Q: A phenylalanine ends the chain of this target, a NIL domain-containing protein from Pseudomonadota, and forms part of the site facing a nanobody. What are the sequences?

Target, possibly one domain of the protein: MNFKECQEKTKSSIIKVSDKGSTHATFLNKENFSYTVVKFDGCVVKNAIACDWIIEKAGVGRLVVELKGSDVDHAAEQIAAALRFLQEKGLKDLKVAALIICSRYPSIDTKVQRIKQRLARDYRAPVTVKTDGRNLVFDKLLKF

Starting nanobody: EVQLVESGGGLVQAGGSLRLSCVASGITISNSFMAWYRQPPGNERDWVATIYGSRTSYADSVKGRFTVSRDNAKNTLYLQMNSLEPEDTATYYCWDVSKNIWGQGTLVTVSS

Predicted structure:
Amino acid sequence: MNFKECQEKTKSSIIKVSDKGSTHATFLNKENFSYTVVKFDGCVVKNAIACDWIIEKAGVGRLVVELKGSDVDHAAEQIAAALRFLQEKGLKDLKVAALIICSRYPSIDTKVQRIKQRLARDYRAPVTVKTDGRNLVFDKLLKF
Amino acid sequence: EVQLVESGGGLVQAGGSLRLSCVASGITISNSFMAWYRQPPGNERDWVATIYGSRTSYADSVKGRFTVSRDNAKNTLYLQMNSLEPEDTATYYCWDVSKNIWGQGTLVTVSS
């Protein structure tokens, strides 16, 4: 996977992604594994529906990330577009998952479950929805 | 007791070949998400190759030279290393990623 100016390769002990607001996600990397962090919306993909970030842990998995999802259905479409993009690029050699960080918890749990079922069925991608993105463990989100 | 044990490391001249083995005991690695990593002297561990089901993936630095494979009957993971370069000098580890179990490593030294 190589997106040139839209990516950063890093072995930092903490991997961080953020939006313009206060919403962020951090991933613990105590053993300094190699990650590629891709700015997806507004860099790799312009003028089309896209999630905010794609994070690759070298040799392990890819996580498509939507920060500050105010509408869970819209966030689901952003995630689906990113997952389809990975498939179309032939980037299906690693485990794939999705993360949605919401500013507030969704009030309708059945909507969240339906979205999780759809994305698991169509892309074999487990979906995690949280209001707090601090100190995540990347491998656990892949749900092996 | 659960173990992954690497073997097949040693001293080899640049341009040479080596096959590493990783024998699993106490767990079955058939169809597991397995990886090879290496740690060059004085450096952090780097990813080399991954095998998951029928799919394989390689770091750019080894693509075309290294091949990861698995023998389910022998419960063994292999790394075939061809066209070796001095930069390939490292301790090589196998890793069962899904179970988070590491081997102890085998040293490969490539001389010019």

A: That residue is the target's F144. Numbering runs sequentially along each chain, without an antibody scheme. Every structure and change in binding here comes from calculation, not experiment.

The site is mostly loops, notably the target's A58 to G59 and K92 to K95, beside the strand residue V60. The nanobody meets it with its three binding loops, the CDRs, and its framework. Each step modifies the best design so far, the incumbent.

Q: What does R55Y do in CDR2?

A: Computed binding goes down sharply. The binder's R55 lies against the target's K92 and hydrogen bonds to its backbone. With tyrosine no reliable pose emerges, so the starting design may depend on that bond.

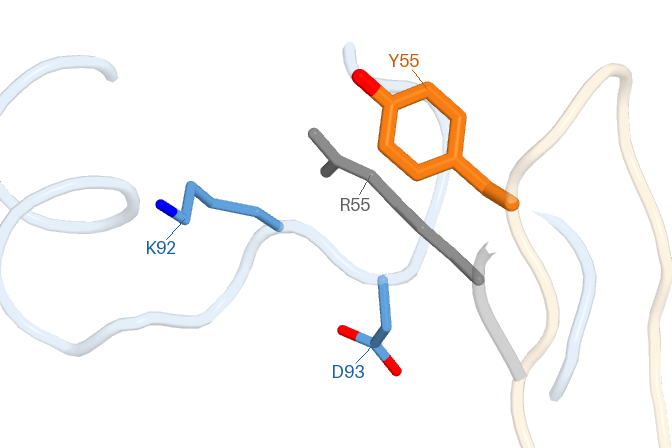
R55Y near the target's K92 and D93, with the old side chain gray, the new one orange and target residues blue. The close-ups each come from a single predicted structure, whose polar contacts are dashed; the text follows the consensus of the predictions, so the two can differ.

Q: And Y52N, in the same loop?

A: It ranks far worse. The binder's Y52 has no stable contact to lose, yet the complex becomes uncertain. The contacts don't explain this.

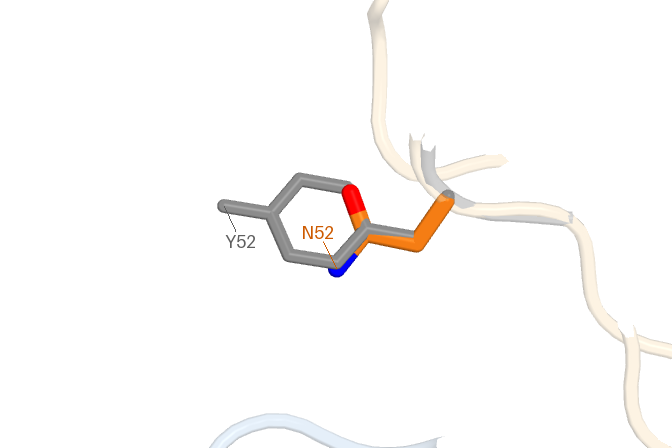
Y52N overlaid on the earlier pose, with no target residue near enough to draw.

Q: What about R55Y with S98W in CDR3?

A: The calculation strongly disfavors the pair, and finds no convincing pose. The binder's small S98 rests on the target's F144, where tryptophan might be crowded, but R55Y alone already brings a large drop.

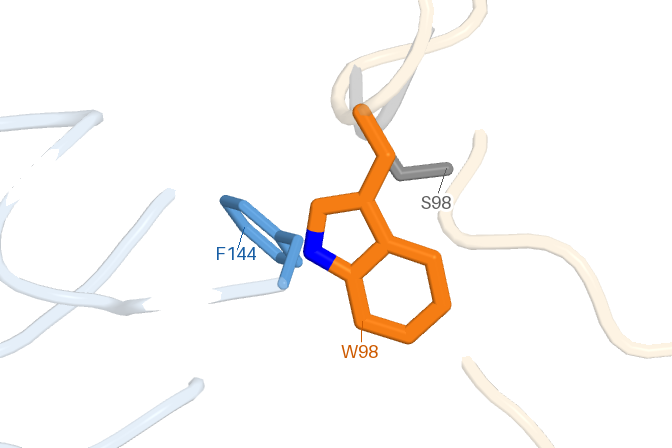
S98W overlaid on the earlier pose, beside the target's F144.

Q: How does S57F fare in CDR2?

A: A much weaker binder is expected. The binder's S57 sits against the target's D93, and the phenylalanine variant has no dependable placement. A large hydrophobic ring may be a poor neighbor for that carboxylate.

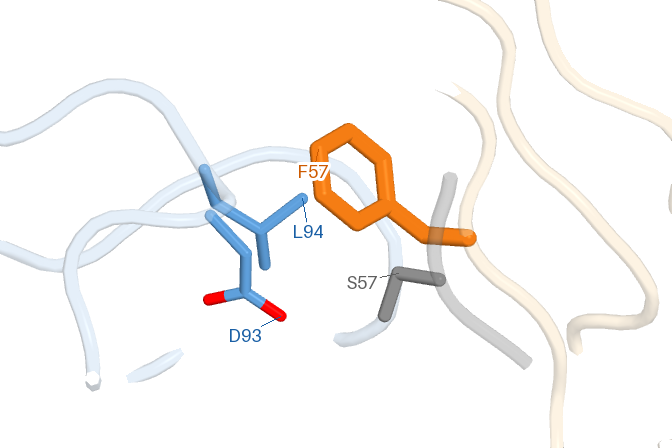
S57F with the target's D93 and L94.

Q: And S57E?

A: Computed binding falls steeply, leaving the pose unresolved. Glutamate would bring a longer side chain and a negative charge toward the target's acidic D93, and either could be the trouble.

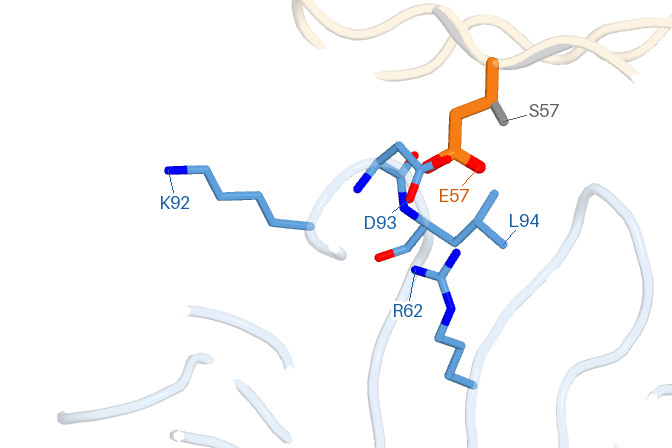
S57E overlaid on the earlier pose, near the target's R62, K92, D93 and L94.

Q: What happens with W95Y in CDR3?

A: The design ranks far worse. The binder's W95 covers the target's F33 and V60. Tyrosine gives no trustworthy pose, perhaps because its smaller ring replaces too little of that contact.

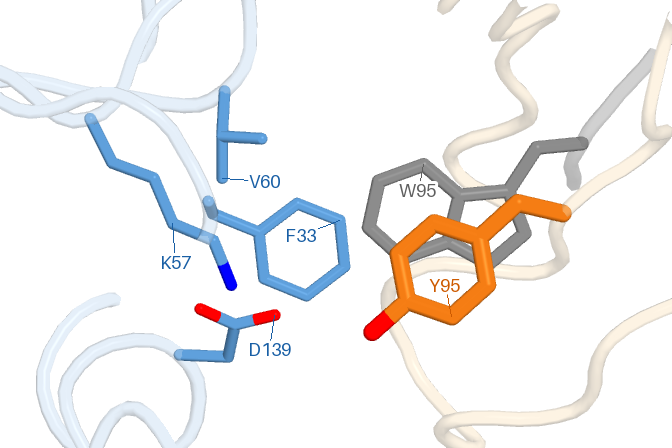
W95Y among the target's F33, K57, V60 and D139.

Q: Next is T50Y, in CDR2.

A: It is heavily disfavored by the calculation. The binder's T50 nestles against the target's G59 and hydrogen bonds to its backbone. Tyrosine probably cannot fit so close, and the docking becomes uncertain.

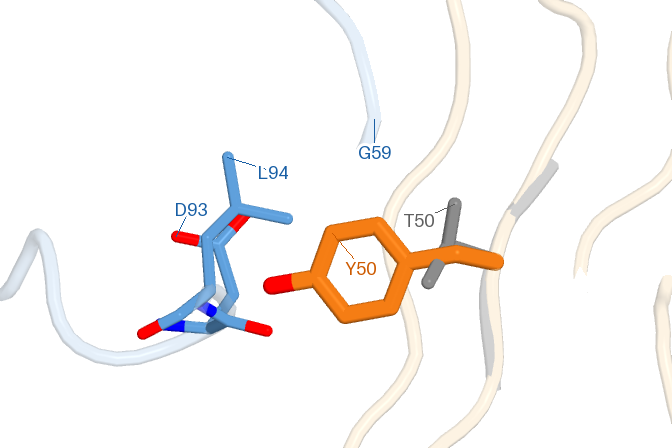
T50Y overlaid on the earlier pose, by the target's G59, D93 and L94.

Q: What about S57T with S98A?

A: Computed binding goes far down, with no settled pose. These serines touch the target's D93 and F144 respectively. One gains a methyl and the other loses a hydroxyl, and their effects cannot be separated.

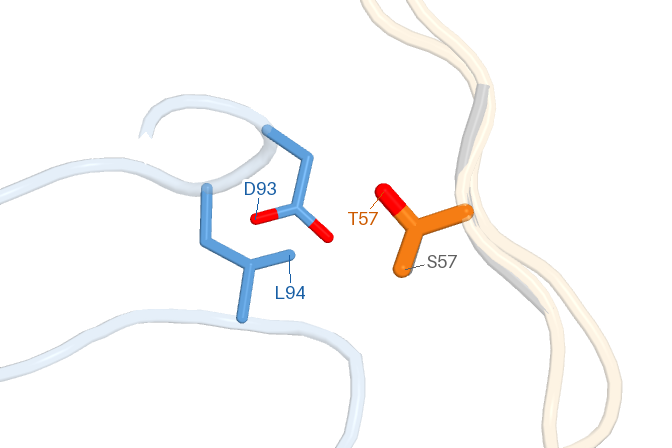
S57T overlaid on the earlier pose, near the target's D93 and L94.

Q: And R55G with S57I?

A: This variant is expected to bind much more weakly, and cannot be placed reliably. Glycine removes the side chain that meets the target's K92, while isoleucine offers the target's D93 only hydrocarbon. Either could contribute.

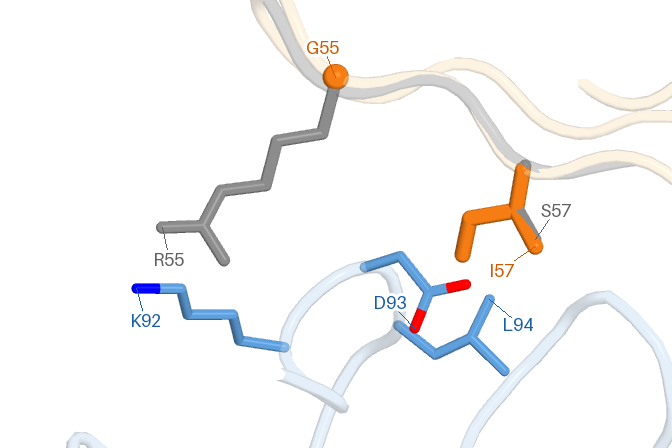
R55G and S57I overlaid on the earlier pose, with the target's K92, D93 and L94.

Q: How does F33Q in CDR1 fare with S98D?

A: The pair ranks far worse, without a credible pose. The binder's F33 lies across the target's G59, V60, K95 and F144, and its S98 also touches F144. Aspartate might be repelled by the target's terminal carboxylate there, but neither substitution is isolated.

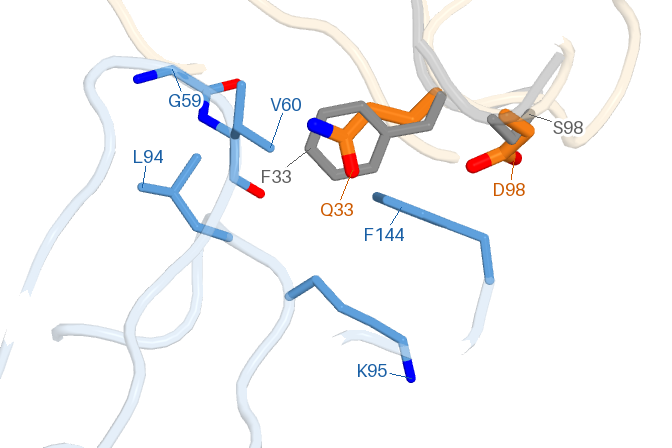
F33Q and S98D overlaid on the earlier pose, with the target's G59, V60, L94, K95 and F144.

Q: What does V97E do in CDR3?

A: Computed binding drops greatly, and the pose is in doubt. The binder's V97 touches the target's V60 and F144, a hydrophobic patch where burying a charge is likely to be costly.

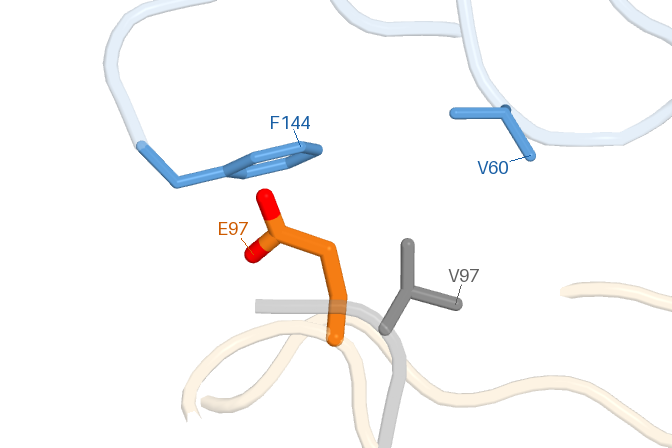
V97E overlaid on the earlier pose, beside the target's V60 and F144.

Q: What about T56S in CDR2 with W95L?

A: The calculation strongly disfavors them and yields no clear docking. The binder's T56 has no lasting target contact, while leucine would offer less surface than tryptophan to the target's F33 and V60. That makes W95L a suspect, though an unproven one.

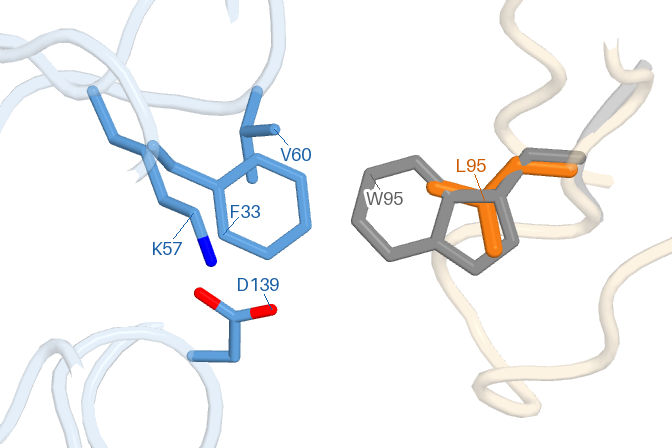
W95L with the target's F33, K57, V60 and D139.

Q: And S57Y with W95L?

A: This too ranks far worse, with no reliable pose. It puts bulk at the binder position facing the target's D93 and trims the one facing F33 and V60. Either may matter, and the starting design remains the incumbent.

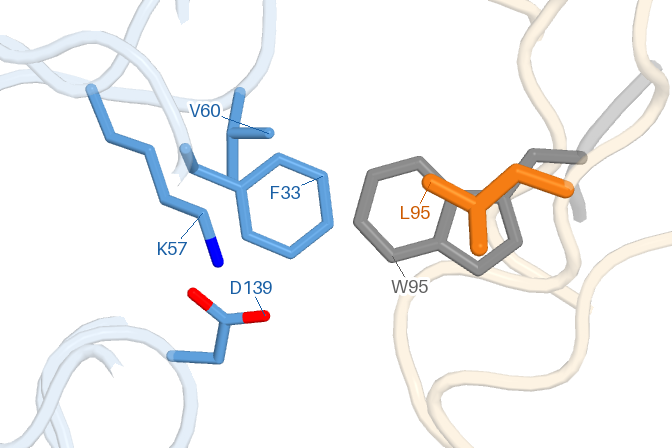
W95L amid the target's F33, K57, V60 and D139.

Q: What comes of F33Q with V97I?

A: Computed binding goes up greatly, making this the incumbent. Where the binder's phenylalanine only made surface contact, Q33 hydrogen bonds to the backbone of the target's G59, V60 and K95 and still touches F144. An amide can donate and accept hydrogen bonds, which suits exposed backbone.

The binder's I97 keeps valine's contacts with V60 and F144. Its T50 now reaches the target's L94, and its R55 sits near the like charge of K92. The new bonds are a plausible cause, but F33Q ranks far worse alongside S98D, and neither substitution here appears alone.

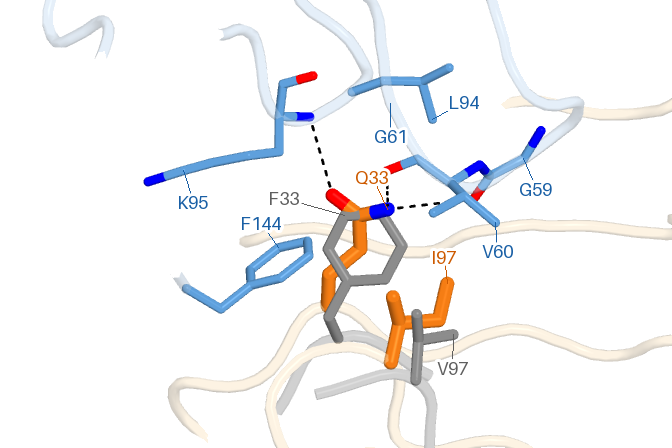
F33Q and V97I with the target's G59, V60, G61, L94, K95 and F144.

Q: With those carried forward, what about R55N and S57Y?

A: A much weaker binder is expected. The incumbent's R55 touches the target's K92 and D93, whereas asparagine holds no steady contact. Its S57 hydrogen bonds to D93, which tyrosine merely leans on. The binder's Y52 also loses the target's K95, and its W95 loses the target's F33. The losses at 55 and 57 may both matter.

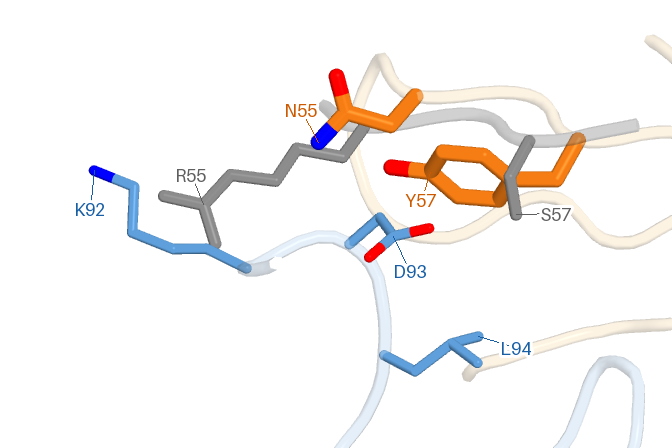
R55N and S57Y near the target's K92, D93 and L94.

Q: And R55Y on this incumbent?

A: It ranks better and is kept. Tyrosine retains contact with the target's K92 and D93 without placing a positive charge by the lysine. The binder's Y52 gains contact with D93, although its W95 loses the target's F33.

The same substitution is strongly disfavored in the starting design, where arginine bonds to the backbone of K92. This incumbent already lacks that bond, so there may be less to lose.

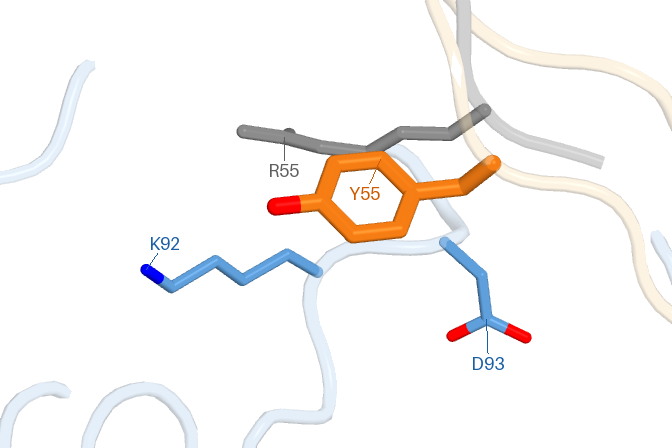
R55Y beside the target's K92 and D93.

Q: What does adding Y52N and W95R do?

A: The calculation favors the pair, and both are kept. The binder's Y52 lies along the target's D93, L94 and K95, whereas N52 touches D93 and hydrogen bonds to its backbone. The binder's R95 trades tryptophan's contact with the target's V60 for a salt bridge to D139.

In the framework, D60 gains a salt bridge to the target's K9, while Y37 loses its bond to the target's A58 backbone. The new polar pairings may outweigh the losses, but neither substitution can take sole credit.

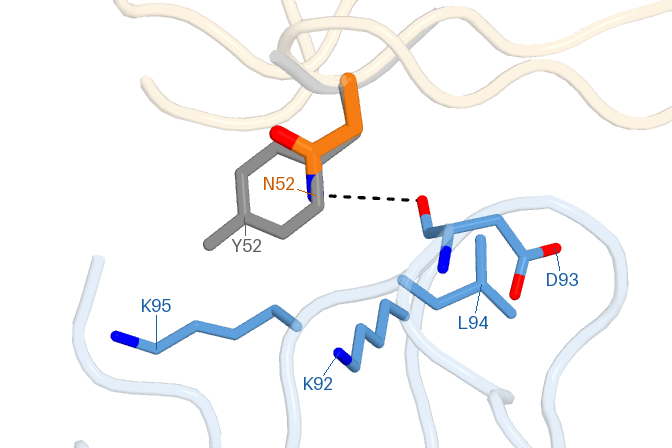
Y52N with the target's K92, D93, L94 and K95.

Q: Which design is best overall?

A: The one carrying F33Q, Y52N, R55Y, W95R and V97I. It ranks far better than the start, with a confidently predicted interface.

Final nanobody: EVQLVESGGGLVQAGGSLRLSCVASGITISNSQMAWYRQPPGNERDWVATINGSYTSYADSVKGRFTVSRDNAKNTLYLQMNSLEPEDTATYYCRDISKNIWGQGTLVTVSS

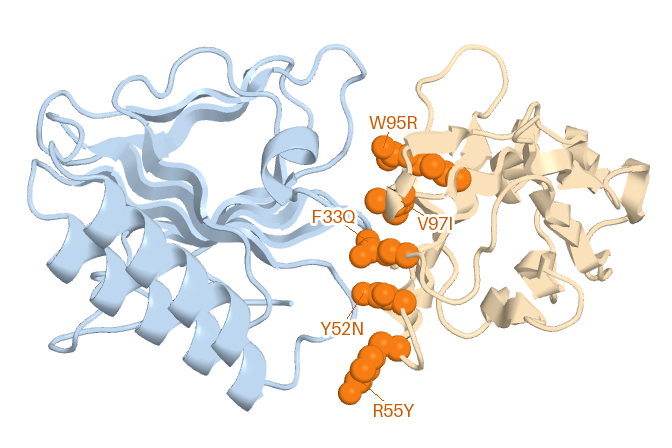
The final complex, with the target pale blue, the binder pale orange and side chains that differ from the start as orange spheres.

Q: What does this target want from a binder?

A: The predictions favor compact polar side chains against its exposed backbone: the binder's Q33 at the target's G59, V60 and K95, T50 at G59, and N52 at D93. The binder's S57 also bonds to D93, and every variant replacing it ranks far worse.

They favor hydrophobic or aromatic contact from the binder's I97 on the target's V60 and F144, Y55 along K92 and D93, W47 on A58 and G59, and Y37 and W102 on F33. Opposite charges complete the interface, with the binder's R95, D46 and D60 meeting the target's D139, K11 and K9.

They argue against bulk at binder positions 50 and 57, an acid at 57 or 97 and, less certainly, replacing S98. Context matters too: R55Y and Y52N are each disfavored in the starting design, yet belong to the best one, where Q33 and I97 are in place.